Design review of a minibinder against a bacterial PatA-like N-terminal domain-containing protein

A tryptophan on a helix was the landmark of this site on the target, a bacterial PatA-like N-terminal domain-containing protein. Around it lay nonpolar side chains, a lysine and an acidic loop containing prolines.

Target sequence: MVAPLQGSLEDFDITDILELINIGKKDGALEIESDDYRGIIYFENGVVVDVSAGDYKGDDAIHRILRWNKGKFFFDPHKRATEKTLNIPIQKLMIEAARQLDEWKKIEQVVPSVNVVLKLNENPPTEDNEITFTDDDWKVLSIVDGKKTLKEIARELAISEFETGRIVYNLISAGFIILGEEKEDKKDDEPDDAENEPENKSNEAGSETNDARLKYSSRKKKKKGGLFGGRF

The 79-residue binder faced this surface with two helices.

Starting design: SMVERIRKKIKNLKRWLRMPDNYIDELREQLENGDHSEEERAELERNLELAKELRDKVKELLAEAKEELAEEEAEEEGQ

Co-folded model of the target and the binder:
Amino acid sequence: MVAPLQGSLEDFDITDILELINIGKKDGALEIESDDYRGIIYFENGVVVDVSAGDYKGDDAIHRILRWNKGKFFFDPHKRATEKTLNIPIQKLMIEAARQLDEWKKIEQVVPSVNVVLKLNENPPTEDNEITFTDDDWKVLSIVDGKKTLKEIARELAISEFETGRIVYNLISAGFIILGEEKEDKKDDEPDDAENEPENKSNEAGSETNDARLKYSSRKKKKKGGLFGGRF
Amino acid sequence: SMVERIRKKIKNLKRWLRMPDNYIDELREQLENGDHSEEERAELERNLELAKELRDKVKELLAEAKEELAEEEAEEEGQ
């Protein structure tokens, strides 16, 4: 045996890589890096125990990494998580990856960016029937004001950007929210520099990177416009 | 016509307003009739406040649409 587990996401989907790690019962860290993003998934005993993507952790990091389709990956069997923030069996993550990819594609068709401003539809649908809103649906509706972006709403409600995007997609599809302007946004992609302003304690600085900013590799780095920044 | 579009908007906003009103009633009933931990009660009260804020926003949209109708009706009479 000669080759470590490494390669390019252009050649292998993240689900293929997760399957190899799961079948091989590998412990260690899967590192993924490109010009636009960097992420790490930690595995122990068939379980994902921690995930980061730039400054994002947990659910936000998972959702970002599962959508990445470019970059180099490398599995380091000697690297271990310093904190165990998750307890997700790899098989469950693989199922979730497929589901989220489907859902992301639907969301992206309607909500082009987390930096889009949201506003209540002033001309709501003529037929309401058995639309049932969850508590989170009501919270999002209550914060939408024609000034806040999806990203800002997610932050204010302490809901992940992915979950907020799903809620917004459903509310737009039902006719209760419409898109406004896209704000120019400063992307918080500098994990070191920006001392983050956590709502509570300081933590690792610079937690910003939803990045996701890029997309296909054309020579001009255009923003992919996807809800979670696409290739970021 | 413009007037007809605004009248339909008003009708739809009145219908929409019933949804936050119903949600507010449901939250009040839950607050009165359930056994709640302090944390659960605080969450229900927070949701109730948010629902009232949404209701007020929809009422504001309705008031704006009624004002828009009055202006548009005046303009069509002036023509």

Structures and outcomes alike were computed rather than measured, so every verdict on binding is a prediction from a modeled interface. Each variant was made from and compared with the parent, the best design up to that point. All edits were to the binder.

1. Predicted binding with p.Tyr23Phe and p.Leu54Met worsened sharply. In the parent, Tyr23 hydrogen-bonded to target Asp135 and rested on the landmark Trp138, while Leu54 sat among target Leu120, Trp138, Leu141 and Ser142. The variant had no reliable pose, and either the missing hydroxyl or the more flexible methionine could have been responsible.

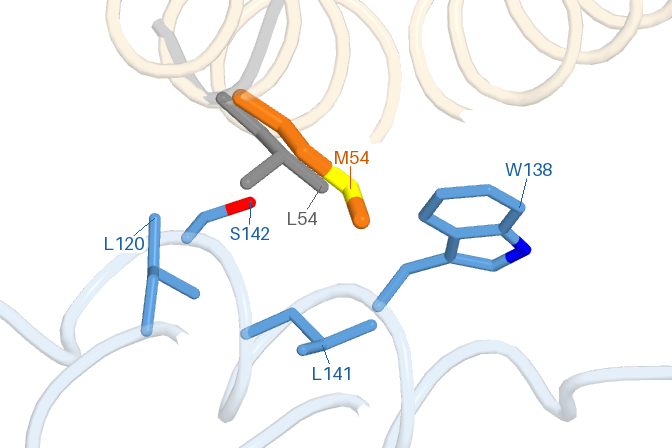
Binder p.Leu54Met overlaid on the parent's pose near target Leu120, Trp138, Leu141 and Ser142, with the old side chain gray, the new orange and target residues blue. Each close-up shows one of several predicted models, with close polar atoms joined by dashes; the text follows the consensus of the predictions, so the two can differ.

2. The expected effect of p.Tyr23Trp and p.Asn47Asp on affinity was detrimental. Binder Trp23 kept contact with target Trp138 but lost the hydrogen bond to Asp135, and binder Pro20 came away from Trp138. Binder Asp47 turned a glancing contact into a salt bridge with target Lys139, apparently too little compensation.

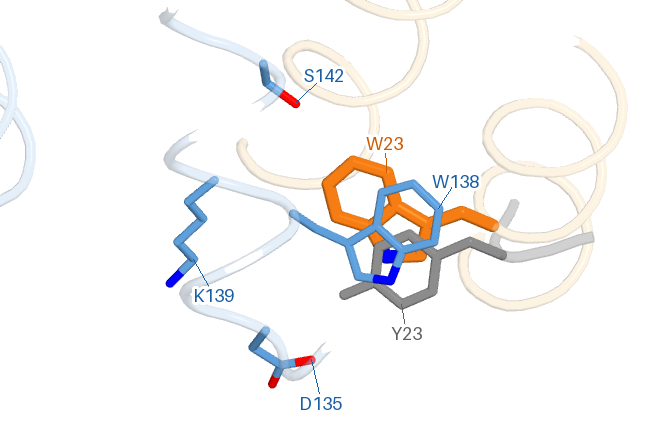
Binder p.Tyr23Trp near target Asp135, Trp138 and Lys139.

3. What p.Arg15Asn and p.Tyr23Leu did was greatly reduce modeled binding. Binder Arg15 had hydrogen-bonded to the backbone of target Thr126 and lain against Asp128. Leucine could not reproduce the bond from binder Tyr23 to target Asp135, but with no dependable placement the two edits could not be told apart.

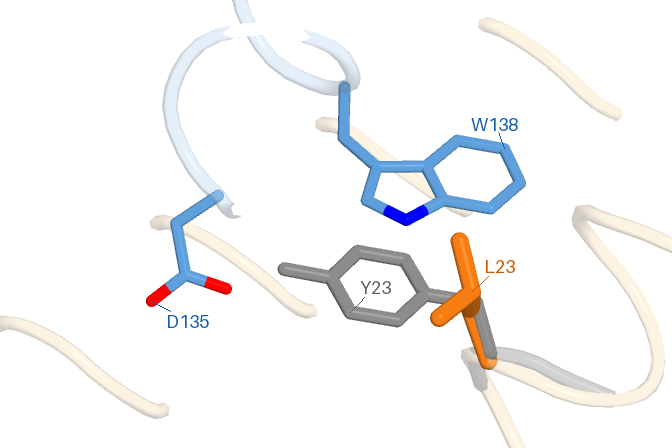
Binder p.Tyr23Leu on the parent's pose, near target Asp135 and Trp138.

4. Predicted binding by the p.Glu43Tyr and p.Leu61Asn variant trailed far behind the parent's. On the binder's second helix, Glu43 had paired with target Lys139, and Leu61 had touched target Leu120 and Glu122. Removing a charge and making a nonpolar contact polar could each explain why no convincing complex emerged.

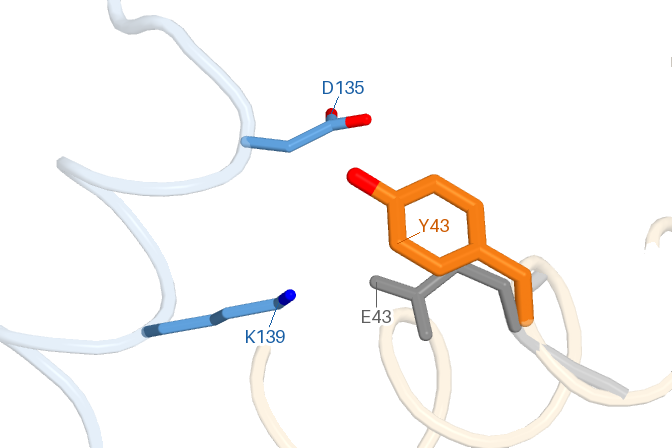
Binder p.Glu43Tyr on the parent's pose, near target Asp135 and Lys139.

5. Computed binding with p.Trp16Leu and p.Leu54Glu worsened greatly. Binder Trp16 had covered target Leu120, Pro124 and Phe176. Leucine offered less surface there, while glutamate brought a charge into the largely nonpolar seat of binder Leu54. Both were plausible costs, although the variant's placement was uncertain.

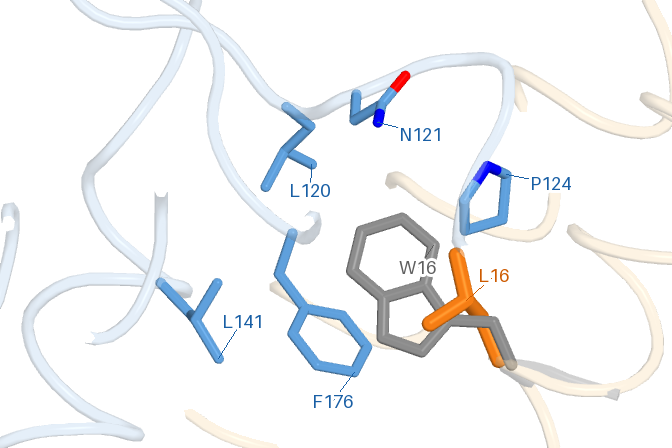
Binder p.Trp16Leu on the parent's pose, near target Leu120, Pro124 and Phe176.

6. The predicted effect of p.Lys8Ile and p.Arg15Asn on affinity was beneficial. Binder Lys8 had leaned on target Thr126, whereas Ile8 made no lasting contact. Binder Asn15 only grazed Thr126, giving up arginine's backbone hydrogen bond and its contact with target Asp128. These losses did not explain the gain, but the result suggested that p.Tyr23Leu had been the liability in variant 3. Both edits were carried forward in the new parent.

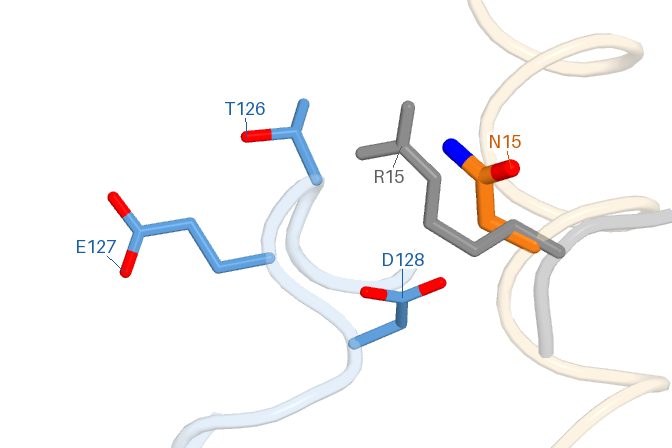
Binder p.Arg15Asn near target Thr126, Glu127 and Asp128.

7. Together, p.Leu13Pro and p.Leu50Tyr cut predicted binding severely. Binder Leu13 had met target Pro124, and binder Leu50 had fitted against target Lys139 and Ser142, its backbone hydrogen-bonded to the serine. No trustworthy pose remained. Proline may have disrupted the first helix, and tyrosine may have crowded the target.

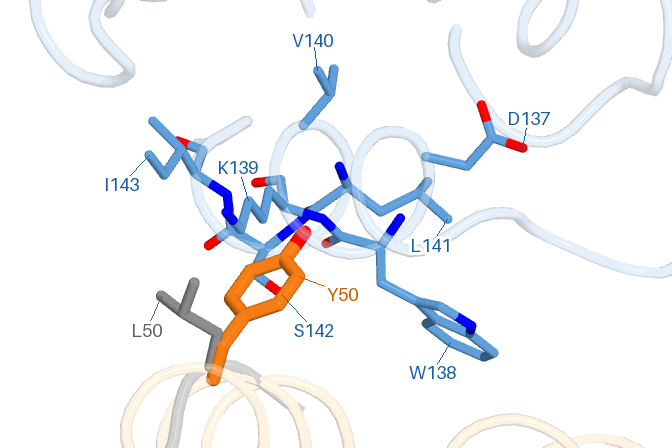
Binder p.Leu50Tyr on the parent's pose, near target Trp138, Lys139 and Ser142.

8. Modeled binding by the p.Asn47His and p.Leu61Thr variant fell far short of the parent's. Binder Asn47 had only brushed target Asp135 and Lys139, while binder Leu61 lay on target Leu120. The new contacts were unresolved, but as in variant 4, a small polar replacement may have left that target leucine uncovered.

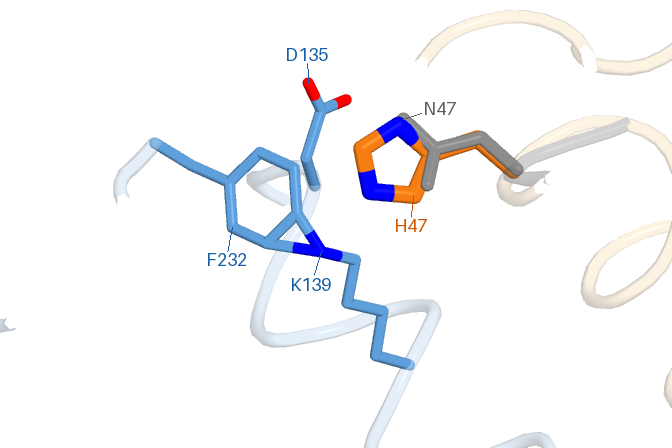
Binder p.Asn47His on the parent's pose, near target Asp135 and Lys139.

9. Expected binding with p.Lys9Arg and p.Leu50Asp worsened drastically. Binder Lys9 had formed a salt bridge with target Glu122, which arginine could in principle preserve. Replacing binder Leu50 with a short, charged side chain therefore seemed the likelier cause, though there was no settled pose to confirm it.

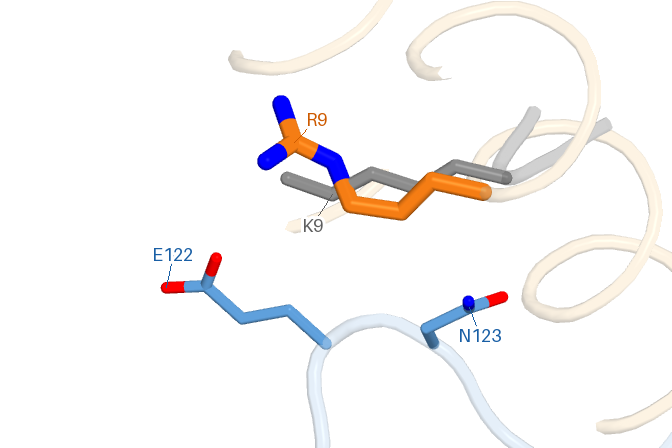
Binder p.Lys9Arg on the parent's pose, near target Glu122 and Asn123.

10. The computed effect of p.Met19Tyr and p.Leu50His on affinity was strongly detrimental. Binder Met19 had nestled against target Phe133 and Phe176, and binder Leu50 against target Lys139 and Ser142. Rigid, more polar rings may have fitted these surfaces poorly, but the modeled arrangement was too uncertain to tell.

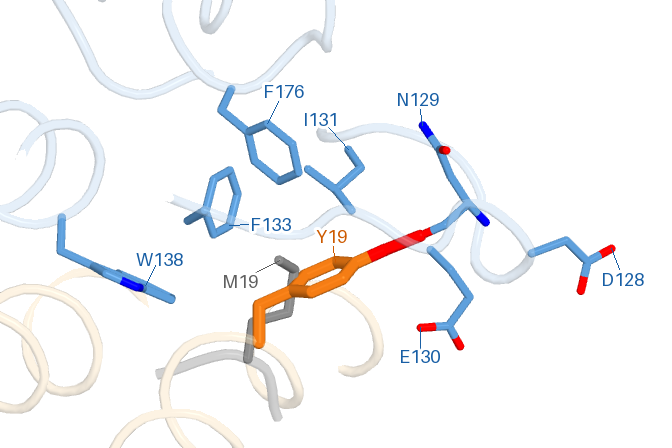
Binder p.Met19Tyr near target Phe133, Trp138 and Phe176.

11. What p.Tyr23Met and p.Asn47Lys did was sharply reduce predicted binding. Methionine lacked the hydroxyl that binder Tyr23 had offered target Asp135, and binder Lys47 could have brought a like charge close to target Lys139. Both readings were inferences, since the variant could not be placed reliably.

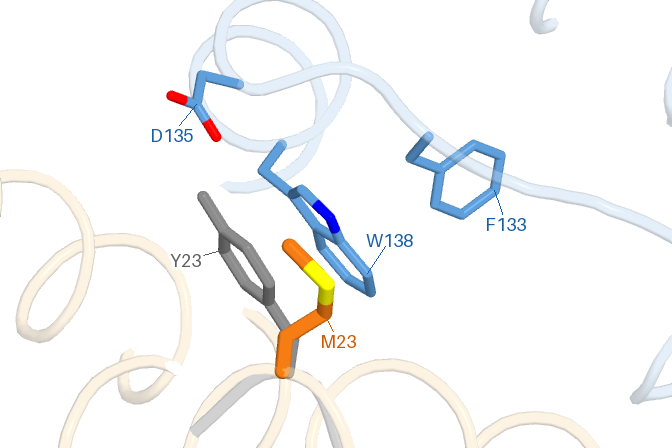
Binder p.Tyr23Met on the parent's pose, near target Phe133, Asp135 and Trp138.

12. Predicted binding by the p.Arg18Ile and p.Leu61Phe variant resembled that of the parent. Binder position 18 made no persistent contact in either form. Binder Phe61 retained target Leu120 and also reached Glu122, but binder Lys9 lost its packing and salt bridge with that glutamate, and binder Asn12 lost its hydrogen bond to target Asn123. Gains and losses may have canceled, and neither edit was kept.

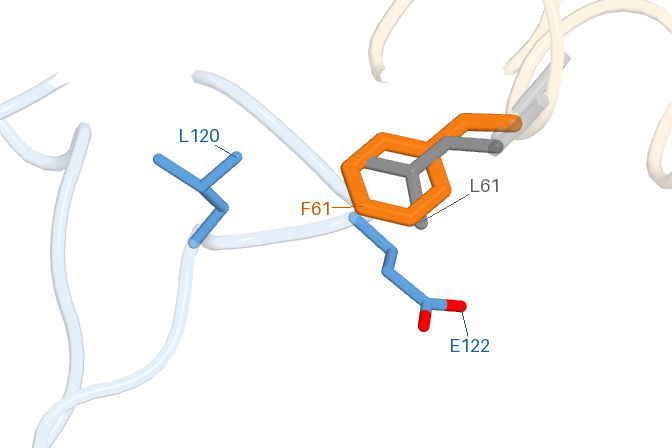
Binder p.Leu61Phe near target Leu120 and Glu122.

13. Modeled binding with p.Lys9Phe and p.Ala51Leu became much weaker. Phenylalanine could not replace the charge that binder Lys9 had presented to target Glu122. Binder Ala51 had just skimmed target Ser142, where leucine may have lacked room. No credible pose was available to separate these possibilities.

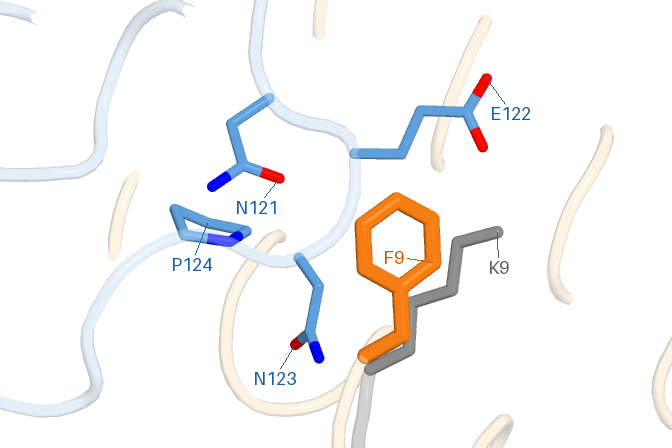
Binder p.Lys9Phe on the parent's pose, near target Glu122, Asn123 and Pro124.

14. The expected effect of p.Pro20Leu and p.Tyr23Lys on affinity was highly detrimental. Both original binder residues had rested on target Trp138. Lysine might have paired with target Asp135, but no dependable arrangement showed this. Losing the tyrosine ring, or reshaping the helix by removing proline, may have spoiled the fit.

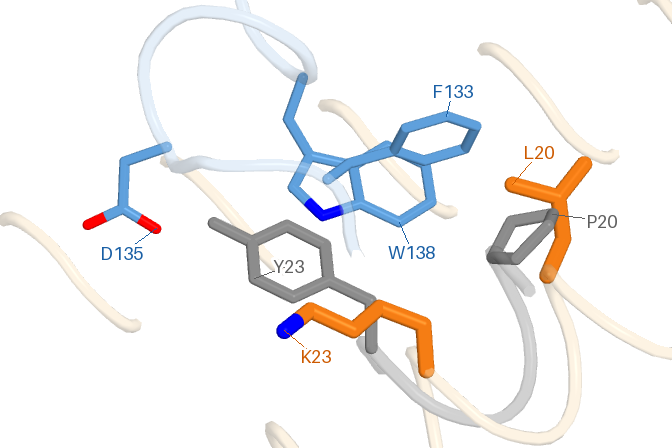
Binder p.Tyr23Lys and p.Pro20Leu near target Phe133, Asp135 and Trp138.

15. In combination, p.Glu43Trp and p.Leu50Gln greatly reduced computed binding. The parent had held target Lys139 through both a salt bridge from Glu43 and packing from Leu50. The edits removed the charge from one and made the other polar, which plausibly explained the lack of a well-defined complex.

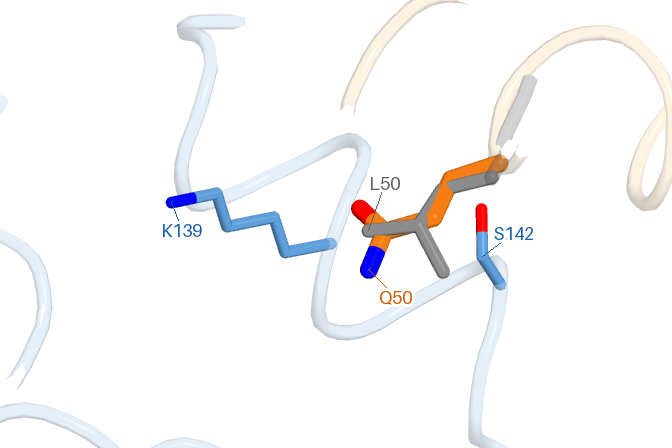
Binder p.Leu50Gln on the parent's pose, near target Lys139 and Ser142.

16. Predicted binding by the p.Glu43Met and p.Leu50Val variant lagged far behind the parent's. Valine was nonpolar, but shorter and less suited to a helix than the leucine that had reached target Lys139 and Ser142. The pose was doubtful and the binder's acidic partner for Lys139 was also gone, so valine could not be singled out.

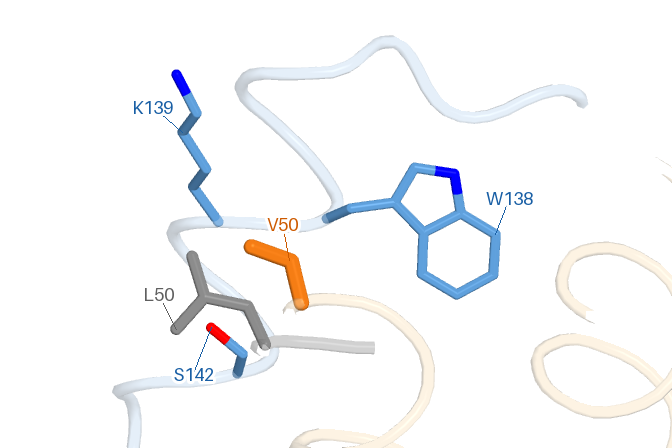
Binder p.Leu50Val near target Trp138, Lys139 and Ser142.

17. Expected binding with p.Tyr23His and p.Asn47Ile worsened steeply. Histidine can donate a hydrogen bond, but may have been too short to reach target Asp135 as tyrosine had. Isoleucine replaced a polar binder residue at the fringe of target Asp135 and Lys139. Neither new side chain could be located with confidence.

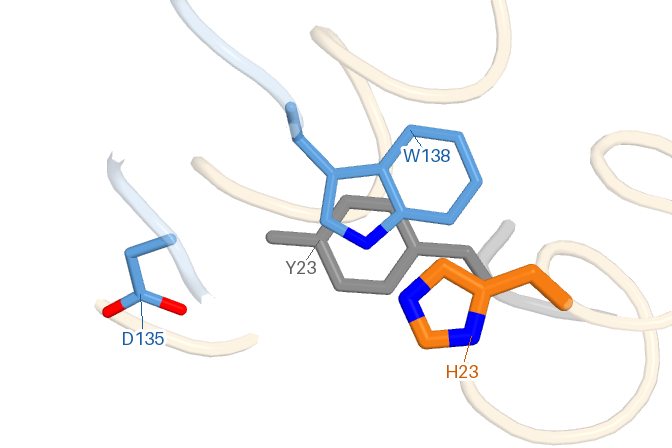
Binder p.Tyr23His near target Asp135 and Trp138.

18. The predicted effect of p.Trp16Phe and p.Tyr23Arg on affinity was beneficial. Binder Phe16 kept target Pro124 and Phe176 but no longer reached Leu120. Binder Arg23 stayed against target Trp138 and replaced the hydrogen bond to Asp135 with a salt bridge. Elsewhere in the binder, Lys9 gained contact with target Asn123 and Met19 with target Trp138, while Asn12 lost its bond to Asn123 and Pro20 left Trp138. Arginine's flat, charged tip may suit an acid beside an aromatic ring, although neither edit was tested alone. Both were kept.

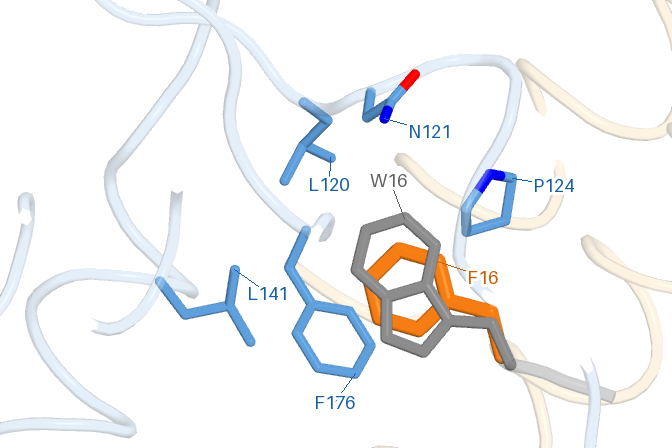
Binder p.Trp16Phe near target Leu120, Pro124 and Phe176.

The best design overall was variant 18, carrying p.Lys8Ile, p.Arg15Asn, p.Trp16Phe and p.Tyr23Arg. Its predicted binding far surpassed that of the starting design, and its interface was modeled with confidence.

Final design: SMVERIRIKIKNLKNFLRMPDNRIDELREQLENGDHSEEERAELERNLELAKELRDKVKELLAEAKEELAEEEAEEEGQ

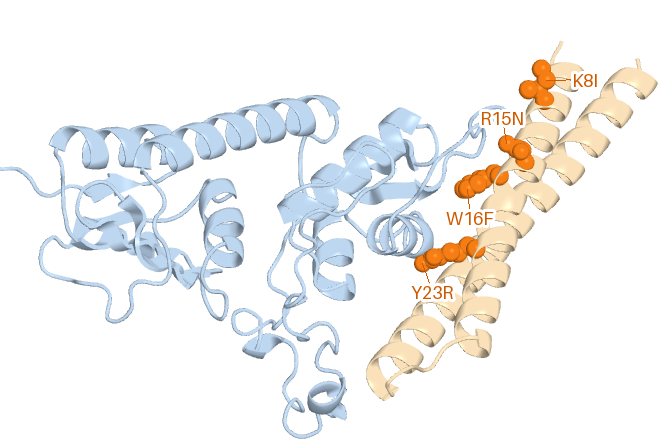
The final complex, with the target pale blue, the binder pale orange and side chains that differ from the start as orange spheres.

The predictions favored a nonpolar center bordered by complementary charges. On the binder's first helix, that meant an aromatic ring at position 16 against target Pro124 and Phe176, and methionine at 19 against target Phe133, Trp138 and Phe176. Position 23 did best with a side chain that both covered target Trp138 and bonded to Asp135, as tyrosine and arginine did. Binder Lys9 paired with target Glu122, while binder Asn12, Leu13 and Asn15 lined the target loop from Pro124 to Glu127.

On the second helix, the models favored leucines at 50 and 54 against the target helix, glutamate at 43 opposite target Lys139, and leucine or phenylalanine at 61 over target Leu120. Binder Lys57, never edited, bonded to the backbone of target Ser142 and Val144. The predictions argued against replacing binder Leu50 or Leu54, removing the charge at 9 or 43, putting proline at 13, or using a small polar residue at 61. Because every edit came in a pair, each of these preferences remained an inference.